# Reading a binder's interface with an EfeO-type cupredoxin-like domain

Let's begin with a tyrosine. It sits on a strand of our target, an EfeO-type cupredoxin-like domain-containing protein from a Chthonomonadales bacterium, and offers both an aromatic ring to lean on and a hydroxyl for hydrogen bonding. Every structure you will meet is computed, and each verdict comes from a prediction about the interface, with no affinity measured.

Here is the target: MARDSVTVTALAASGGVAEPAGTTIAPANGATIPAGGSTRRLIIRVTNTHGADHAVVVKAGANPPAFRQGLGDLSITVPATSGVRYLTLESARFVQADGAIWLDFETGMTGKVMAFQLPDGV

And here is our starting minibinder, 87 residues long: GAREVREWIRENKDDLLSSDSGSLEEAFERLRRRIRRKKKKFNVRFLQAGNNAFAVVRDDDDDDDFVILPLEIIKKENGKYSLEFIN

The two are predicted to dock like this:
Amino acid sequence: MARDSVTVTALAASGGVAEPAGTTIAPANGATIPAGGSTRRLIIRVTNTHGADHAVVVKAGANPPAFRQGLGDLSITVPATSGVRYLTLESARFVQADGAIWLDFETGMTGKVMAFQLPDGV
Amino acid sequence: GAREVREWIRENKDDLLSSDSGSLEEAFERLRRRIRRKKKKFNVRFLQAGNNAFAVVRDDDDDDDFVILPLEIIKKENGKYSLEFIN
Repeated sequence: MARDSVTVTALAASGGVAEPAGTTIAPANGATIPAGGSTRRLIIRVTNTHGADHAVVVKAGANPPAFRQGLGDLSITVPATSGVRYLTLESARFVQADGAIWLDFETGMTGKVMAFQLPDGV
Repeated sequence: GAREVREWIRENKDDLLSSDSGSLEEAFERLRRRIRRKKKKFNVRFLQAGNNAFAVVRDDDDDDDFVILPLEIIKKENGKYSLEFIN
């Protein structure tokens, strides 16, 4: 069972870009965002279209953050029906060995995930 | 740094977002001016992907740190635009 991949949409310094379609949330799979080892310029957008509030978890990285065991995951609640949350990650502890960011979704959640990256120099 | 920016925006958001604009571009520029008028050391850039909009706010005193503030674009029935910070 593989995580669904989320396209990282590069933002432009001027002129804007098209809104991406987003990756459909499948809680059985979770998501992987190919962040290239960096979180500083990454923006994650998660929507919840299900009738109940749902948790979204940003997974702690396996190495080296895992060497402490106590750093842990980040869990946020996305409100029911039309909930939208944007995530900006202030810690490299979420970066997986392959440079990706992993998201888990509570069973029952429906919605979309999008990822954006700021251009250099902004 | 970024914590100072976030706290200041939270405390001032009603003053920053209290008016309608004739175009989206005007709405962004108005927000930029209001932020800089009250805090000249904050530099603001706007980035957009369709209906997704972001203000990137930097504190001149800490050039390695910035805050990304998602914005909701609201187009009203009268054709005017307003912005809201997304919590």

That tyrosine is target Y86. It adjoins a hydrophobic surface formed by target L11, I43, F116 and L118, which the binder covers with a three-stranded sheet. Substitutions are always in the binder, and each mutant is compared with the working design, the best so far.

## A49L+N51G+N87D

Binder A49, on the first strand, rests against target F116. In the loops, N51 hydrogen-bonds through its backbone to target E19, and N87 grazes target V84 and R85.

Computed binding holds about level, so the working design stays. The leucine reaches further, to target L11, V17 and E19, but the glycine loses touch and binder N52 gives up hydrogen bonds. Gains and losses may cancel.

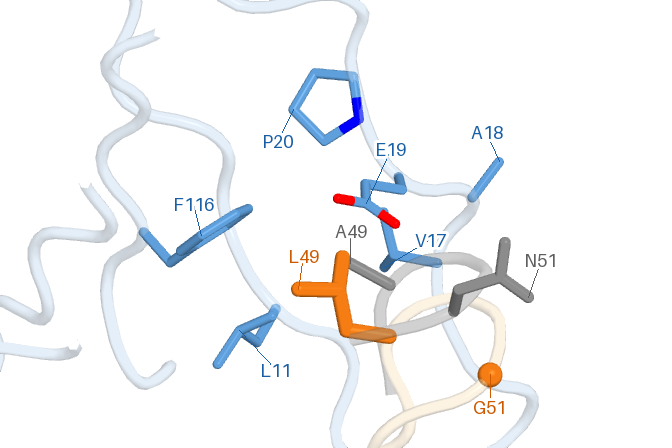
A49L+N51G near target L11, V17, E19 and F116, with old side chains gray, new ones orange and target residues blue. These views use one predicted model apiece and draw its polar contacts as dashes; only those that persist from model to model count as bonds in the text.

## A49F+G50M+N52S

Besides A49, we change G50, whose backbone pairs with target V17, and N52, which hydrogen-bonds to target E19, R45 and Y86 and touches F116.

Computed binding falls steeply, and no reliable pose emerges. Bulkier side chains may crowd this turn, though we cannot single one out.

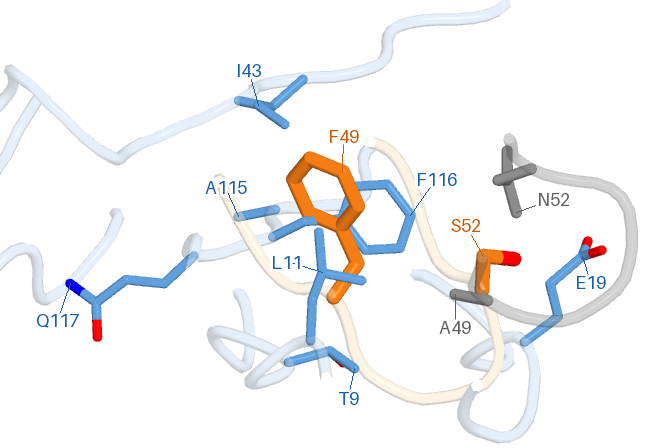
A49F+N52S laid onto the earlier pose, near target L11, E19 and F116.

## G50K+I86L+N87Y

G50 makes that backbone bond to target V17. At the binder's tail, I86 lies against target Y86, and N87 is scarcely engaged.

Here computed binding goes down sharply. The lysine keeps the bond and meets target E19, the leucine retains its contact, and the tyrosine finds no steady partner. Binder R45 and N51 lose contacts, perhaps because replacing flexible glycine strains the turn.

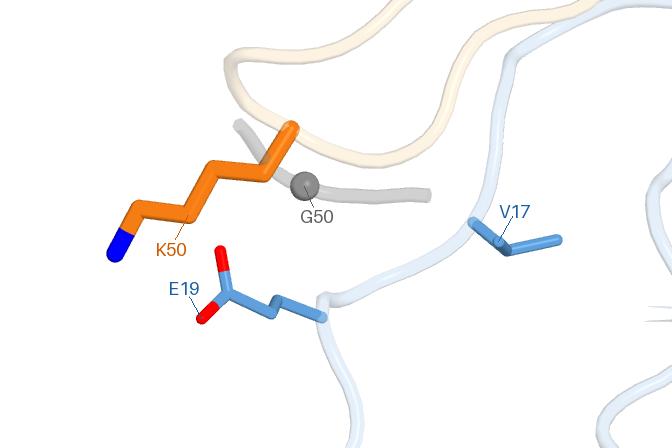
G50K beside target V17 and E19.

## G50Y+R58V+D64W

G50 changes together with R58, which bonds to the backbone of target V122 near positively charged R40 and R41, and D64, whose backbone bonds to target R40.

The result is a large drop in computed binding, without a trustworthy pose. Any relief from charge repulsion is apparently outweighed, possibly by the bulky new rings.

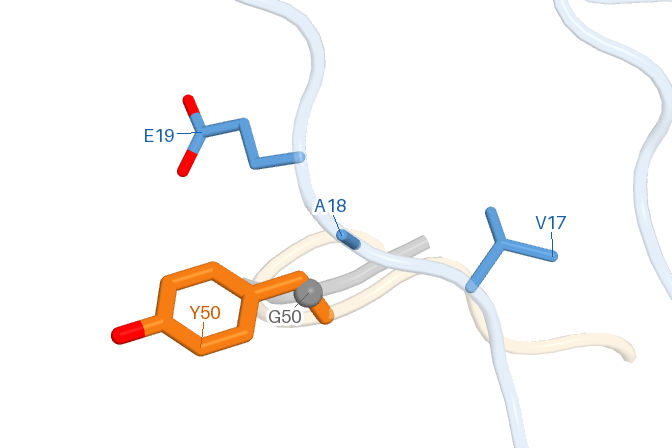
G50Y with target V17, A18 and E19.

## L47Y+F54E+R58E

Binder L47 nestles among target L11, A13, L118, P119 and V122. F54 covers target L11, I43, Y86 and F116, while R58 holds target V122.

Computed binding plunges, and the model cannot place the binder with confidence. Burying glutamate's charge against hydrophobic residues is a likely cost, although it is not tested alone.

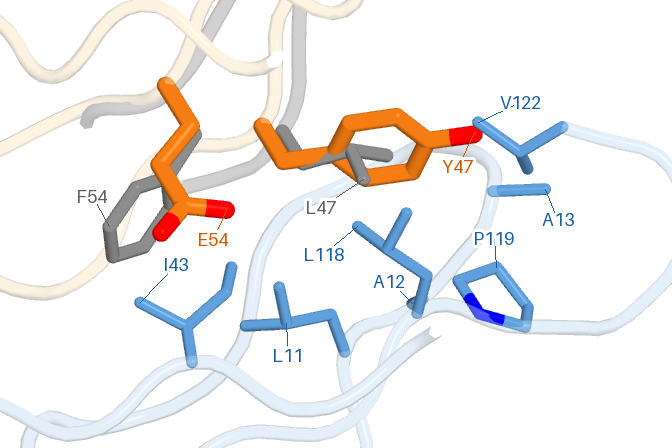
L47Y+F54E laid onto the earlier pose, near target L11, I43, L118 and V122.

## Q48M+N52D+F54I

Q48 pairs backbone to backbone with target V17. N52 supplies hydrogen bonds around target E19, and F54 sits on the hydrophobic patch.

Down goes computed binding, by a wide margin, with no dependable pose. Aspartate could repel target E19, and isoleucine may cover the patch less well than a ring.

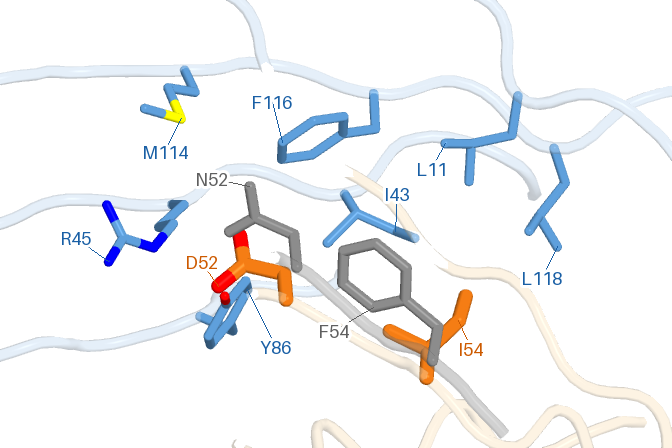
N52D+F54I laid onto the earlier pose, near target I43, R45, Y86 and F116.

## Q48A+D64Y+I68M

Binder Q48 and D64 use their backbones to hold target V17 and R40. I68, on the third strand, touches target I43, T88 and L118.

We see computed binding go down heavily. Those backbone bonds survive, but methionine misses target L118, and the binder's first strand loses target V122. Poorer packing is a plausible cause.

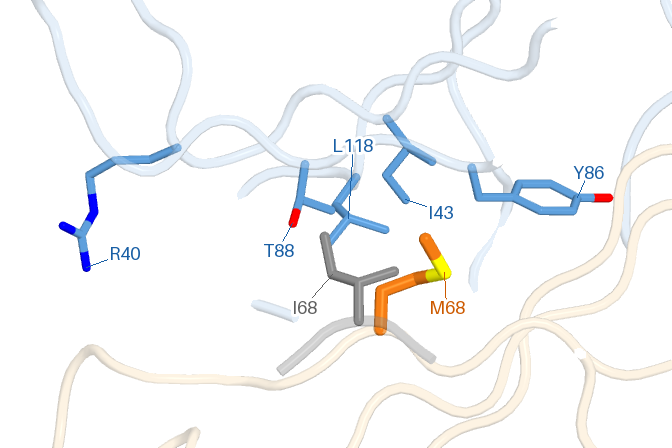
I68M among target I43, T88 and L118.

## D15E+I86Q+N87Q

D15, in the binder's helix, has no steady target contact. I86 leans on target Y86, and N87 brushes target V84 and R85.

Computed binding goes up, and this mutant becomes the working design. Binder Q86 keeps the tyrosine contact. Q87 now lies along target R85, hydrogen-bonds to it, and pairs with the backbone of target Y86. A better anchored tail may explain the gain, though the substitutions arrive together.

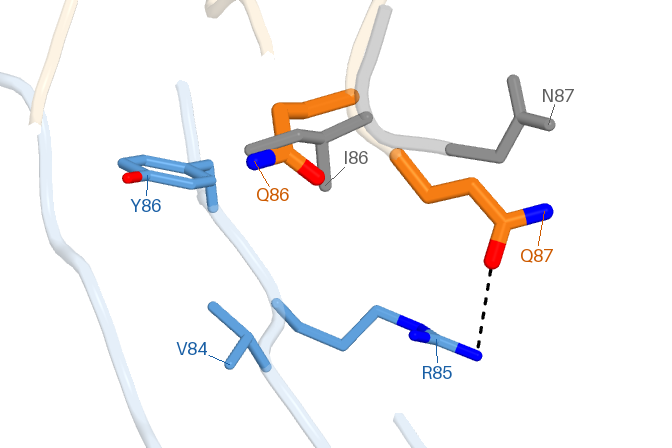
I86Q+N87Q alongside target V84, R85 and Y86.

## N52T+P70Q+Q86N

All these binder residues touch target Y86, and N52 also reaches target E19, R45 and F116.

This time computed binding goes down. Each replacement still meets the tyrosine, but threonine lacks the other partners. That loss may contribute, as may removing proline's backbone restraint.

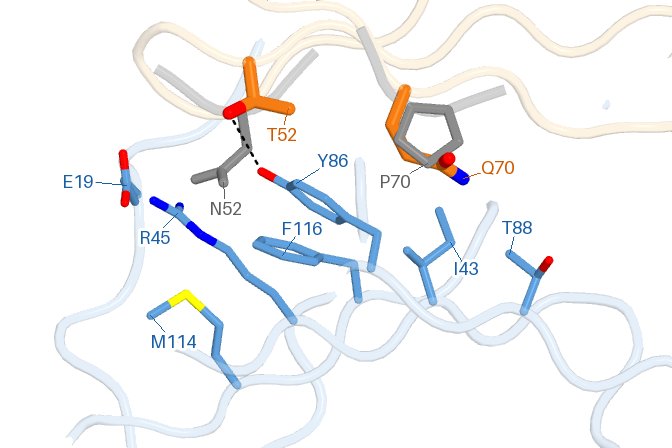
N52T+P70Q near target E19, R45, Y86 and F116.

## Q48F+G50K+F54Q

Binder Q48 and G50 both pair with target V17, and F54 occupies the hydrophobic center.

A steep fall in computed binding follows, leaving no credible pose. Losing the glycine or putting a polar amide on the hydrophobic patch could each be responsible.

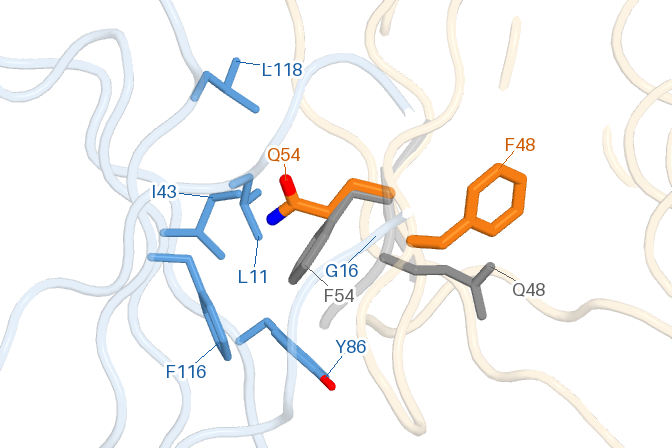
Q48F+F54Q laid onto the earlier pose, near target G16, L11, I43 and F116.

## Q48V

Now take Q48 alone, with its backbone bond to target V17.

Computed binding is essentially unchanged, and we keep glutamine. Valine makes the same bond, which suggests that the backbone does the work here.

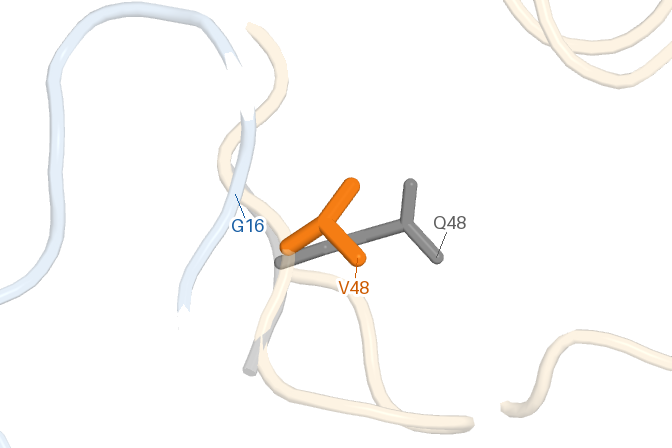
Q48V next to target G16.

## I68L

Binder I68 sits against target I43, T88 and L118, and we swap it for its isomer.

Computed binding goes down a long way. Like methionine earlier, leucine keeps target I43 and T88 but misses L118. Binder N51, N52 and D64 lose contacts too. Since this substitution stands alone, we can infer that shape matters: isoleucine branches nearer the backbone, which suits strands and apparently this surface.

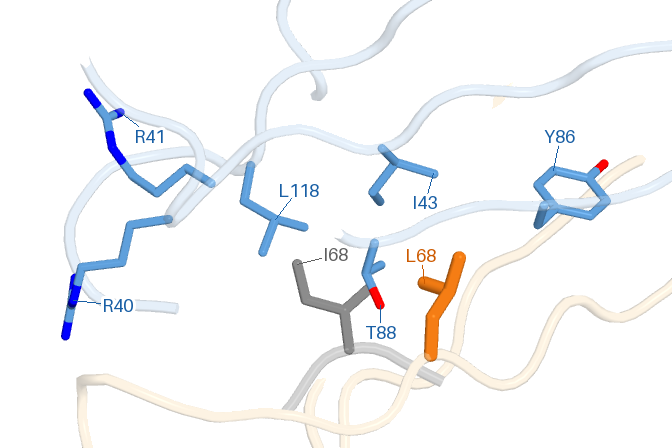
I68L among target R40, I43, T88 and L118.

## K39Y

K39 lies in a binder loop and has no steady contact with the target.

Up goes computed binding, and Y39 enters the working design. The tyrosine has no steady contact either. Elsewhere, binder R3 gains a salt bridge to target E90, while N51 and N52 each loosen. The effect seems indirect, and the contacts do not settle its cause.

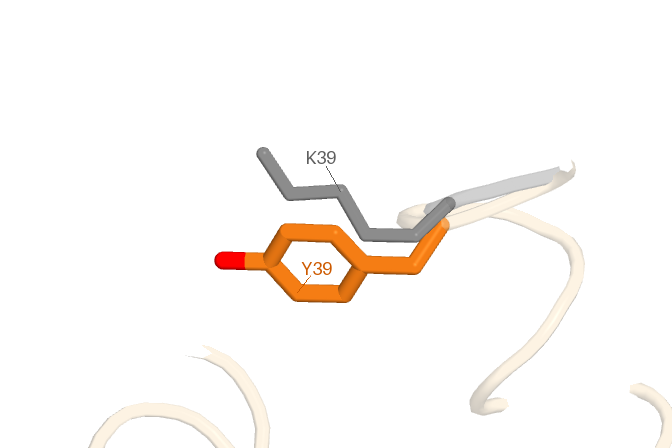
K39Y, with no target residue close enough to draw.

## Q48N+N51K+N78D

Binder Q48 pairs with target V17, N51 now only grazes target E19, and N78 has no steady partner.

Computed binding rises, so we carry all three forward. N48 preserves the backbone bond, D78 remains unengaged, and binder N52 regains target F116. K51 lies against target E19, whose opposite charge may help. But it also approaches positive target R45, and binder R6 loses its salt bridge, so the explanation is incomplete.

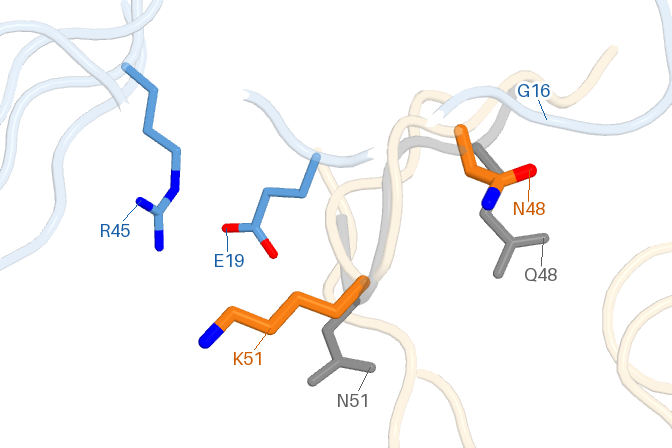
Q48N+N51K near target G16, E19 and R45.

## R3N+N48E+F54Y

Binder R3 forms a salt bridge with target E90, N48 pairs with target V17, and F54 covers the hydrophobic patch.

Computed binding drops sharply. E48 and Y54 retain their predecessors' partners, but the salt bridge disappears and binder K51 and N52 lose target E19. The added hydroxyl may fit poorly, though the charge changes could matter as much.

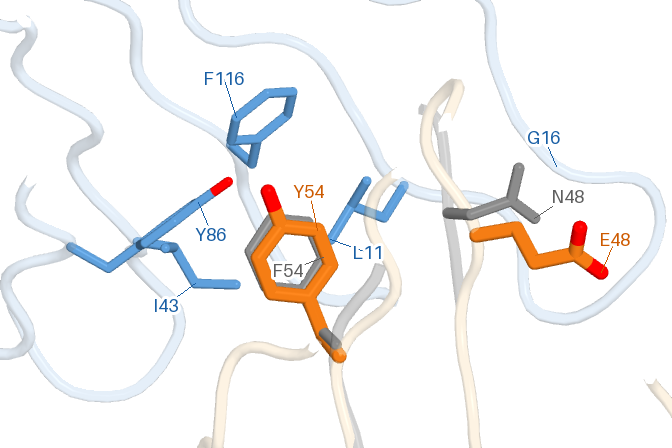
N48E+F54Y near target G16, L11, I43, Y86 and F116.

## N48D+N52A+Q87Y

N48 holds target V17, N52 bonds to target E19, R45 and Y86, and Q87 lies along target R85 and Y86.

Computed binding stays about where it was, and the working design stands. D48 keeps its bond, A52 merely touches target Y86, and Y87 disengages. Contacts gained by binder R6, L47 and K51 may compensate. So neither N52's hydrogen bonds nor Q87's appear indispensable.

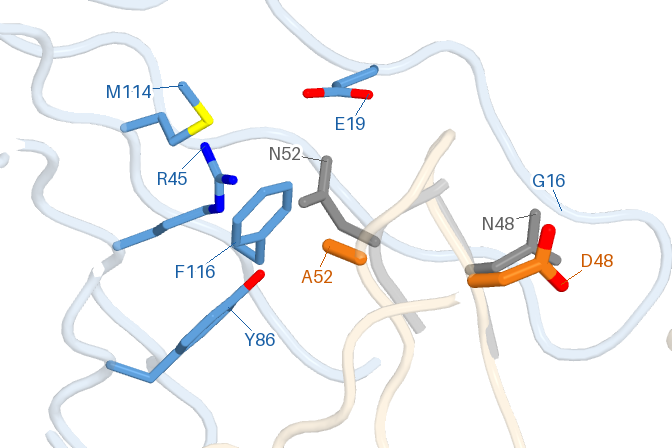
N48D+N52A near target G16, E19, R45 and Y86.

## What the predictions favor

Our best design carries D15E+K39Y+Q48N+N51K+N78D+I86Q+N87Q. Its modelled interface is confident, and its computed binding is far above the start's.

Here is its sequence: GAREVREWIRENKDELLSSDSGSLEEAFERLRRRIRRKYKKFNVRFLNAGKNAFAVVRDDDDDDDFVILPLEIIKKEDGKYSLEFQQ

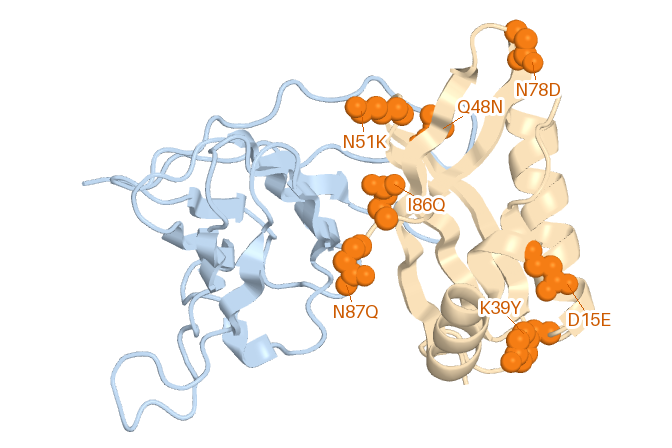
The final complex, with the target pale blue, the binder pale orange, and side chains that differ from the start as orange spheres.

So what does this target want? The predictions favor a closely fitted hydrophobic sheet: binder L47, F54, V56 and I68 over target L11, I43, F116, L118 and V122. The evidence is clearest for isoleucine at binder position 68. Every mutant replacing F54 or G50 also does much worse, though always with other substitutions present.

At the edge, the predictions favor backbone pairing from binder positions 48 and 50 to target V17, with several side chains tolerated at 48 and glycine kept at 50. Around the rim, the best design uses polar residues: K51 and N52 near target E19, R3 at target E90, D64 at target R40, and glutamines along target R85 and Y86. These look more negotiable. What the predictions suggest avoiding is a side chain at the glycine turn, polar or charged groups in the hydrophobic center, and the assumption that one hydrophobic shape can stand in for another.